# Side-chain changes at a minibinder interface with ScoF

ScoF is a bacterial cold shock protein. The site examined here was a strand surface bearing the aromatic residues W34, F41, F43, F53 and H55, together with K33 and Q85 and bordered by loops carrying K39, D51, E69 and N81 to G83.

Target sequence: MTGDDEPEPGTHEVWVPNRPYKETQFMAQGTVKWFNSEKGFGFIAQDGGPDVFVHYSSIDTQGFRTLEENQRVEFNITQGNKGPQAEQVRPI

The starting design, a 63-residue minibinder, met this surface with two helices.

Starting binder sequence: MKKKKKKKSIIIQIAFEILRILVSIYLRLRKARKKGDDVEEEIEIISKLINIVGDFVIEELDD

Folding the sequences together gives this model.
Amino acid sequence: MTGDDEPEPGTHEVWVPNRPYKETQFMAQGTVKWFNSEKGFGFIAQDGGPDVFVHYSSIDTQGFRTLEENQRVEFNITQGNKGPQAEQVRPI
Amino acid sequence: MKKKKKKKSIIIQIAFEILRILVSIYLRLRKARKKGDDVEEEIEIISKLINIVGDFVIEELDD
């Protein structure tokens, strides 16, 4: 039994920042509500918050930059000059 | 955001909300169709509106 309960690097199930809490962005989780792969945009139903727009360029790729409906995702929400958007969207 | 386009930023935010509502309607219509309702024309109309508003939003984001 270890006294430290820190996860190893690269563990996607546990988010552990090296800072106490938020910078100018925050990590959120949600479910892909709808995504149009031809147009490259969609919406994520955020857990405990409003739906958030996502552009395909903000998908953290491991190959295809697309999302499927009902796919669980993790993402950052930025308050850009054009409004709130999801960034660094990745499947969980 | 382009500073000289204050109205453009507000318009984009409104377009996001419209698009979100249209998508919500579209998904409700899809569920109704699966339950046997005859909503093919409604789905087509909403899909076209989503495309129009979506194209506007994407163009404004890239520009």

All structures were predicted, and the effect of each change was inferred from computation rather than measured. Each candidate was made from the best design so far, the incumbent, and compared with it.

## Around target K33, W34 and F41

The first candidate carried R20N, replacing a helix 1 arginine that lay against target F43 and D51. Its predicted binding was stronger than that of the starting design, and it became the incumbent. The asparagine kept both contacts and added hydrogen bonds to target K33 and D51, while binder Q13 reached target G83. A short amide, able to donate and accept hydrogen bonds, probably suited this pair of opposite charges.

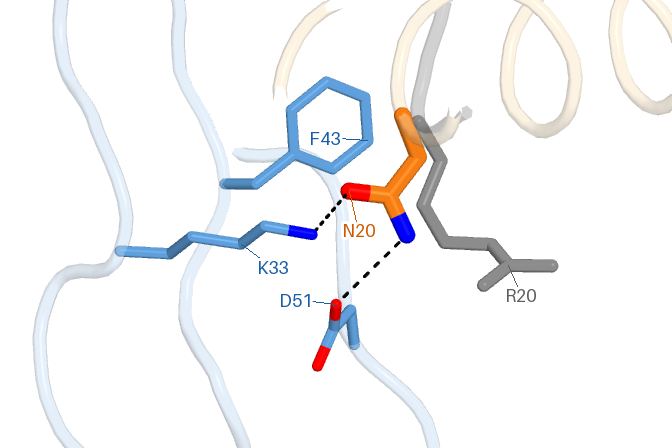
R20N beside target K33, F43 and D51, with the old side chain in gray, the new one in orange and target residues in blue. Dashes in these pictures mark polar contacts in a single prediction; only those that persist from model to model count as bonds in the text.

Y26S and I50S together substituted two residues, one on each helix, that rested on target W34. The mutant looked like a large step backward in the prediction, and no reliable bound arrangement emerged. Two serines presumably left the indole ring with too little cover, although their separate effects were unknown.

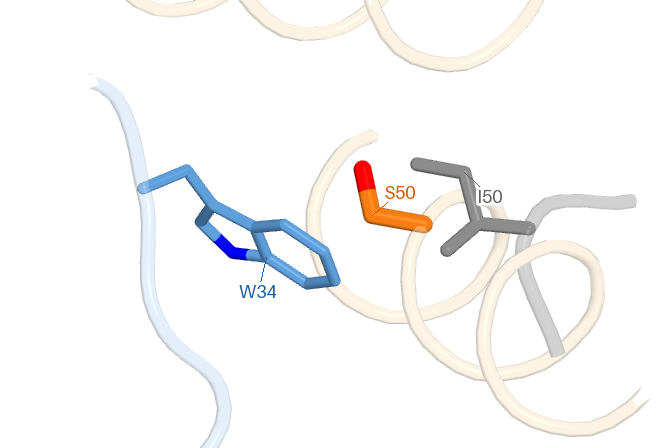
I50S beside target W34.

Q13I altered the residue against target G83, and I58L the helix 2 residue against target F41. With both, the target was predicted to be held more tightly, and the pair was carried forward. Each new residue kept its partner, and binder F16 also reached target G83. A closer nonpolar fit was plausible, but neither change could be credited alone.

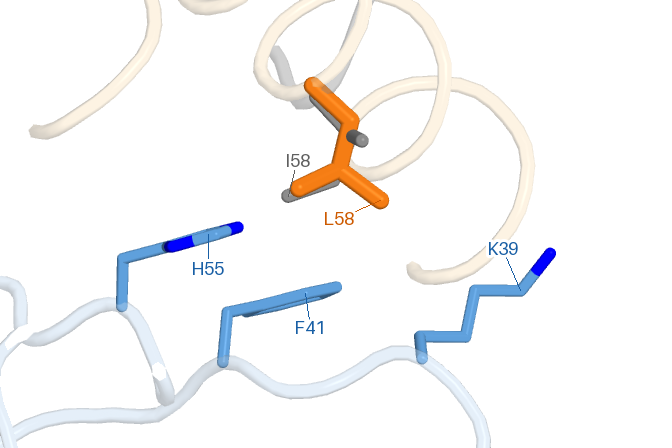
I58L among target K39, F41 and H55.

L27Q replaced a helix 1 leucine lying across target K33 and W34. The change hurt computed binding and was dropped. Glutamine still touched W34 and formed hydrogen bonds to target E69 and the K33 backbone. These apparently did not repay the loss of leucine's hydrocarbon surface, perhaps because polar groups must give up water to form such bonds.

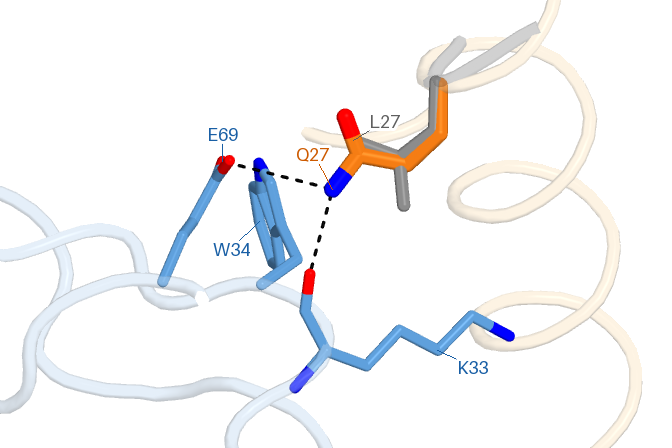
L27Q among target K33, W34 and E69.

## The aromatic patch and its charged rim

L19W changed the leucine seated on target F41 and F43, while R30H changed the arginine that formed a salt bridge with target E69. Taken together, they appeared to disfavor binding strongly, and the model could not place the binder with confidence. Tryptophan may have crowded the phenylalanines, and the shorter, mostly neutral histidine would be a poor partner for glutamate.

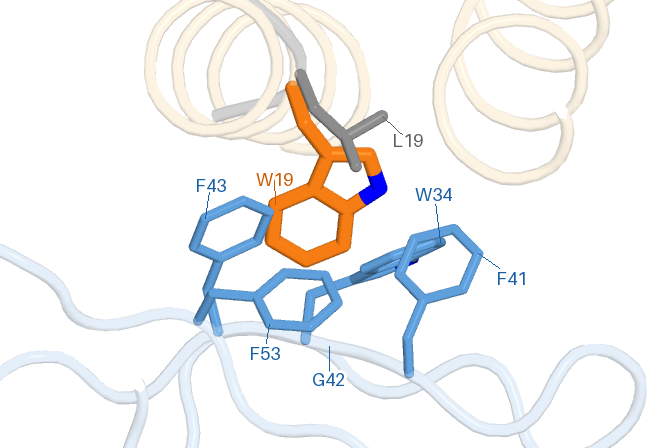
L19W, laid onto the earlier design's pose, with target W34, F41, G42, F43 and F53.

The next candidate combined I12L, at a contact with target K82, and G54S, at a glycine that only grazed target F41. For predicted binding the pair was inconsequential, so the incumbent stood. Leucine stayed on K82, while serine met F41 and hydrogen-bonded to target K39. Binder N51 exchanged its packing on K39 for a backbone hydrogen bond, and binder I50 left target W34, so gains and losses may have cancelled.

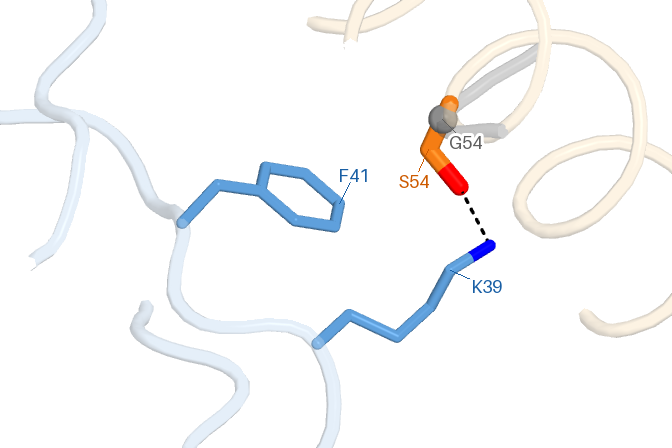
G54S beside target K39 and F41.

L19F and I50V changed the residues resting on the target's F41–F43 pair and on W34, respectively. This variant's modelled binding was far weaker than the incumbent's, with no dependable docking. As with tryptophan, a ring at binder position 19 may have been too bulky, though the shortening at position 50 could also have been responsible.

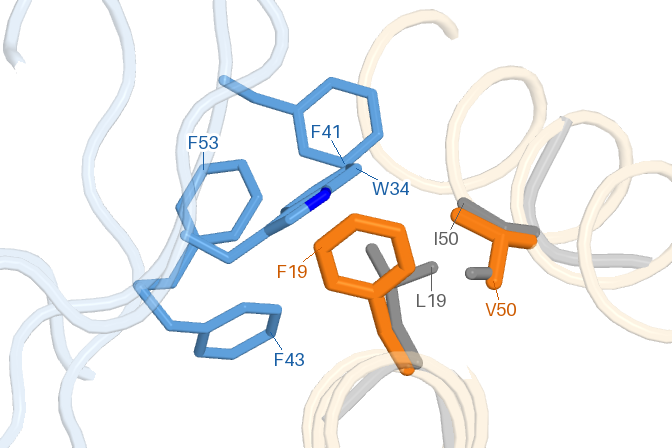
L19F and I50V, laid onto the earlier design's pose, with target W34, F41, F43 and F53.

## The target's K82 loop and its surroundings

S9G removed a hydroxyl that hydrogen-bonded to the backbone of target N81. It came with L61F, at a leucine that touched target F53 and K82 and bonded to K82 through its backbone. The mutant looked like a step backward in the model. Glycine scarcely reached N81, and phenylalanine lay against target F53, H55 and Q85 without the K82 contacts. Either loss could have loosened the hold on this loop.

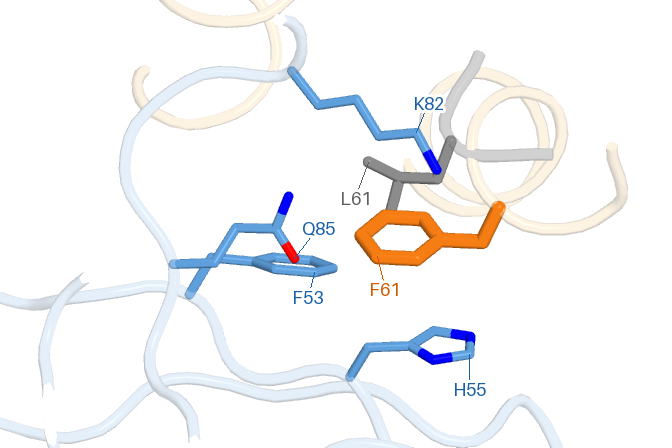
L61F among target F53, H55, K82 and Q85.

I13R changed the isoleucine on target G83, and L27V the leucine on target K33 and W34. With these, the target was expected to be held much more weakly. Arginine still met G83, but binder F16 no longer did, and valine only brushed K33 and W34. Valine was probably too short, while arginine's charge near target K82 may have added to the cost.

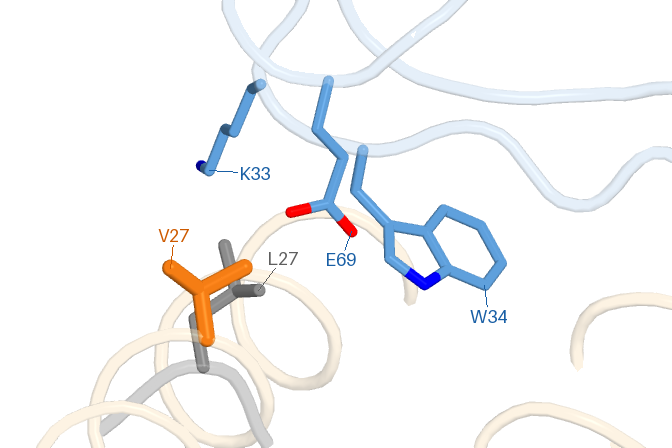
L27V among target K33, W34 and E69.

S9H alone replaced the serine bonded to the backbone of target N81. It neither helped nor hurt predicted binding appreciably and was not retained. Histidine made only glancing contact with target N81, K82 and G83, suggesting that the serine's hydrogen bond contributed little.

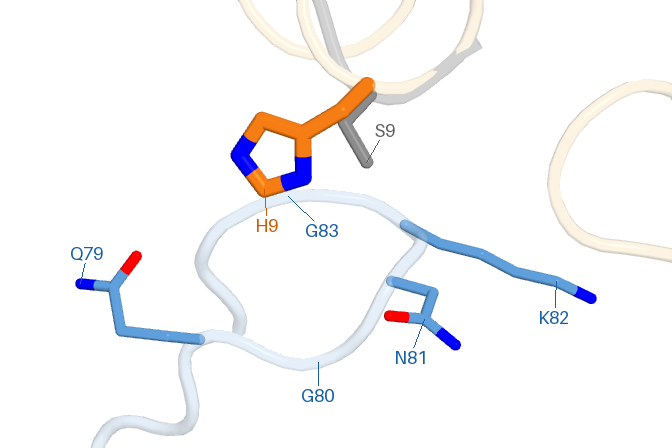
S9H beside target Q79, G80, N81, K82 and G83.

L61F was then examined singly, again replacing the leucine on target F53 and K82. Taken on its own, it appeared in the model to disfavor binding strongly. The ring again lay on target F53, H55 and Q85, and position 61 lost its hold on K82. Binder E60 gained packing on K82, but binder F16 left target G83. The larger side chain likely disturbed the fit against the loop. The contacts did not explain why the loss had been milder alongside S9G.

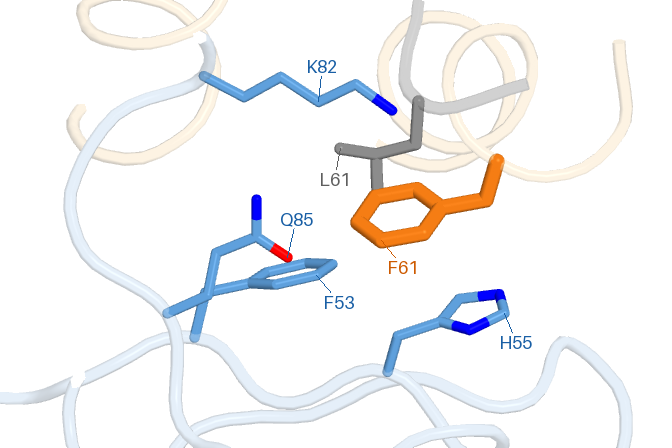
L61F as a single change, with target F53, H55, K82 and Q85.

## Across the strand face and its bordering loops

N20I replaced the asparagine linking target K33 and D51, and D55Y the aspartate in a salt bridge with target K39. For computed binding the pair was very harmful, and no trustworthy complex was obtained. Isoleucine has no side-chain hydrogen-bonding groups and tyrosine no charge, so either could have deprived a charged target residue of its partner.

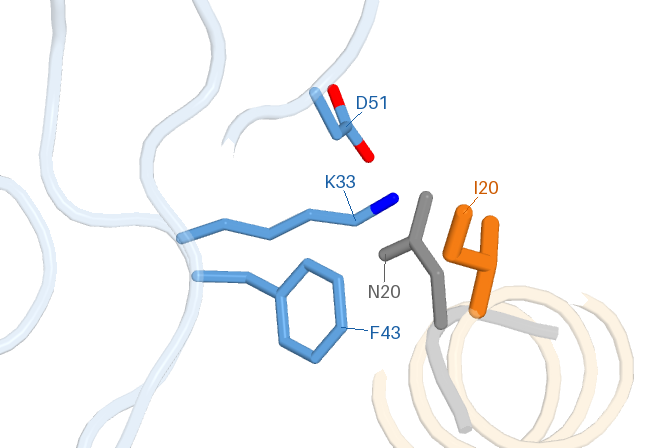
N20I among target K33, F43 and D51.

L61M changed the leucine on target F53 and K82, while D63E lengthened the terminal residue, which lightly touched K82. Predicted binding was weaker than the incumbent's. Methionine met target F53 and H55 but not K82, glutamate found no stable partner, and binder F16 lost target G83. The resemblance to L61F suggested that leucine's shape mattered, although D63E may have contributed.

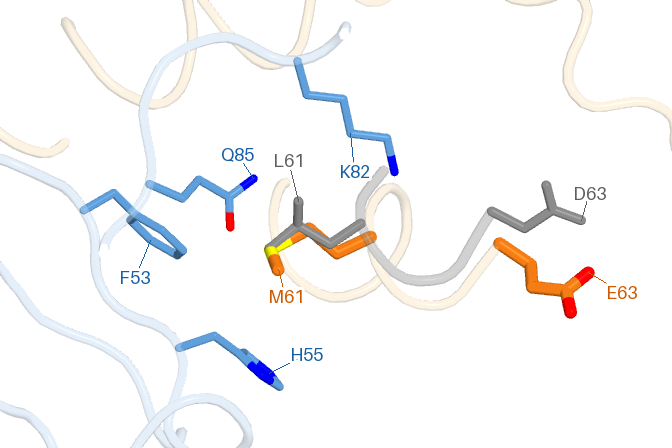
L61M and D63E with target F53, H55, K82 and Q85.

R30P substituted the arginine paired with target E69, and I50L the isoleucine on target W34. This mutant looked like a substantial setback in the prediction. Leucine remained on W34 and binder V23 gained contact with target K33, but proline had no lasting contact. The missing salt bridge and proline's tendency to break helices were likely causes, though I50L was not tested separately.

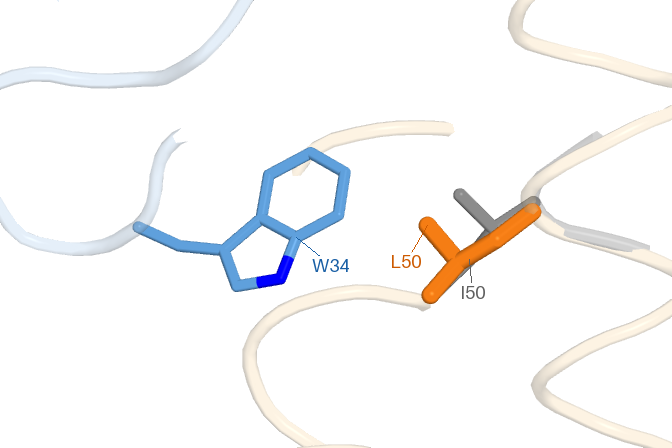
I50L beside target W34.

N51V and L58Y changed helix 2 residues resting on target K39 and F41, respectively. With both, the modelled hold on the target was far weaker, and the binder's placement became uncertain. Tyrosine may have been too large for the space beside F41, or valine a poor neighbor for the lysine's charge.

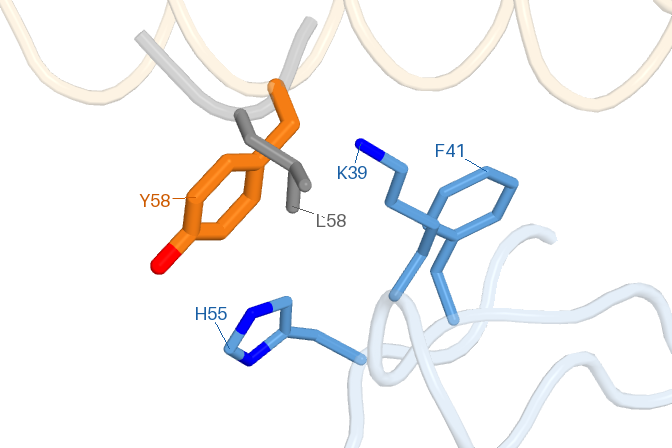
L58Y among target K39, F41 and H55.

F16W enlarged the helix 1 residue lying on target F53, G83 and Q85, while L27N altered the leucine on target K33 and W34. The pair severely hurt predicted binding and gave no convincing bound structure. Asparagine, like glutamine and valine before it, offered less nonpolar surface than leucine, and tryptophan may also have crowded the loop.

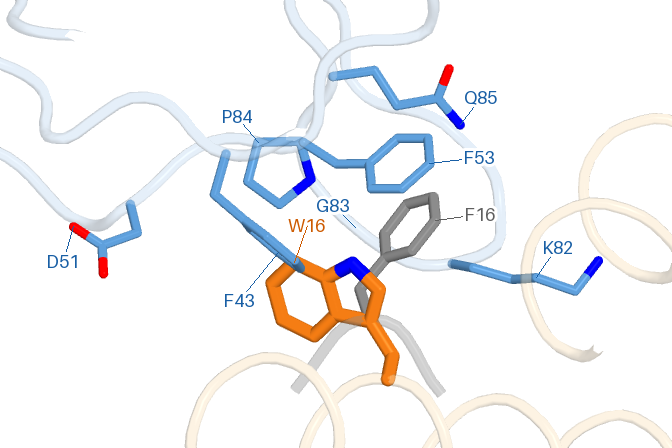
F16W among target F43, D51, F53, K82, G83, P84 and Q85.

F16K replaced the same phenylalanine on target F53, G83 and Q85, accompanied by D63Q at the terminal residue skimming target K82. Together they appeared in the model to favor binding, and both were adopted. Lysine stayed on F53 and hydrogen-bonded to Q85 and the K82 backbone, while glutamine remained marginal. Binder I13 gained contact with K82, and binder L61 lost its backbone bond to it. Lysine's hydrocarbon stem and polar tip plausibly suited this boundary between ring and loop, but its effect was not isolated.

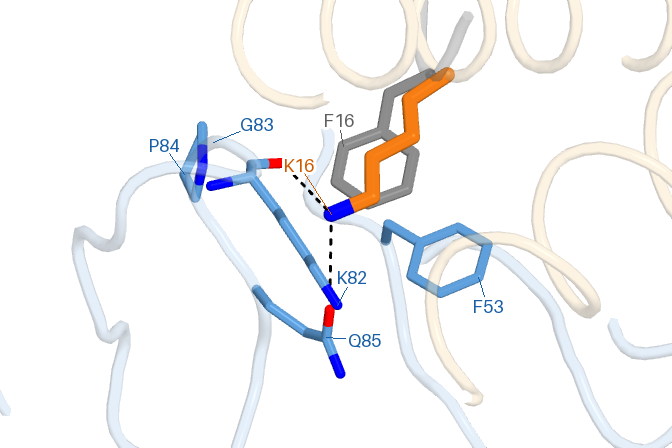
F16K among target F53, K82, G83, P84 and Q85.

## The interface as a whole

That candidate was the best overall, carrying Q13I, F16K, R20N, I58L and D63Q. Its interface was modelled with confidence, and its predicted binding was far better than that of the starting design.

Final binder sequence: MKKKKKKKSIIIIIAKEILNILVSIYLRLRKARKKGDDVEEEIEIISKLINIVGDFVLEELDQ

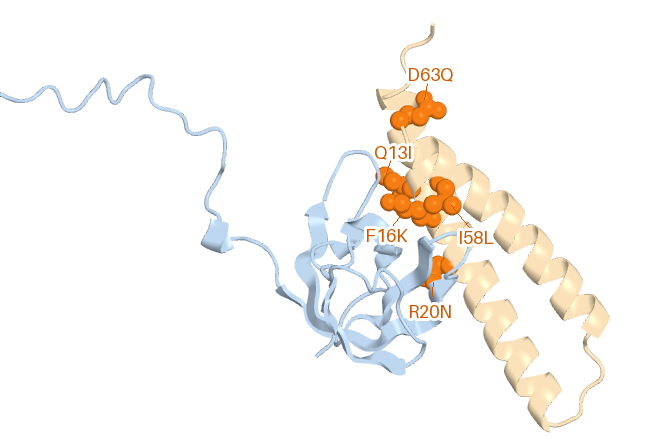
The final complex, with the target in pale blue, the binder in pale orange and side chains differing from the start as orange spheres.

The predictions favored a largely aliphatic cover for the target's aromatic patch: binder L19, V23 and L58 over F41 and F43, binder V57 and L61 over F53, and binder L27 and I50, with Y26, around W34. At the rim they favored matched polar partners, most clearly binder N20 between target K33 and D51. The best design also paired binder R30 with target E69 and binder D55 with target K39, and met the target's K82 loop with I12, I13 and K16. Binder position 9 tolerated histidine as well as serine.

The predictions argued most directly against phenylalanine at binder position 61 and glutamine at 27, where additional hydrogen bonds did not compensate for losing leucine. On the less certain evidence of paired changes, they also disfavored larger rings at 16, 19 and 58, smaller residues around target W34, proline within helix 1, and removal of either salt bridge.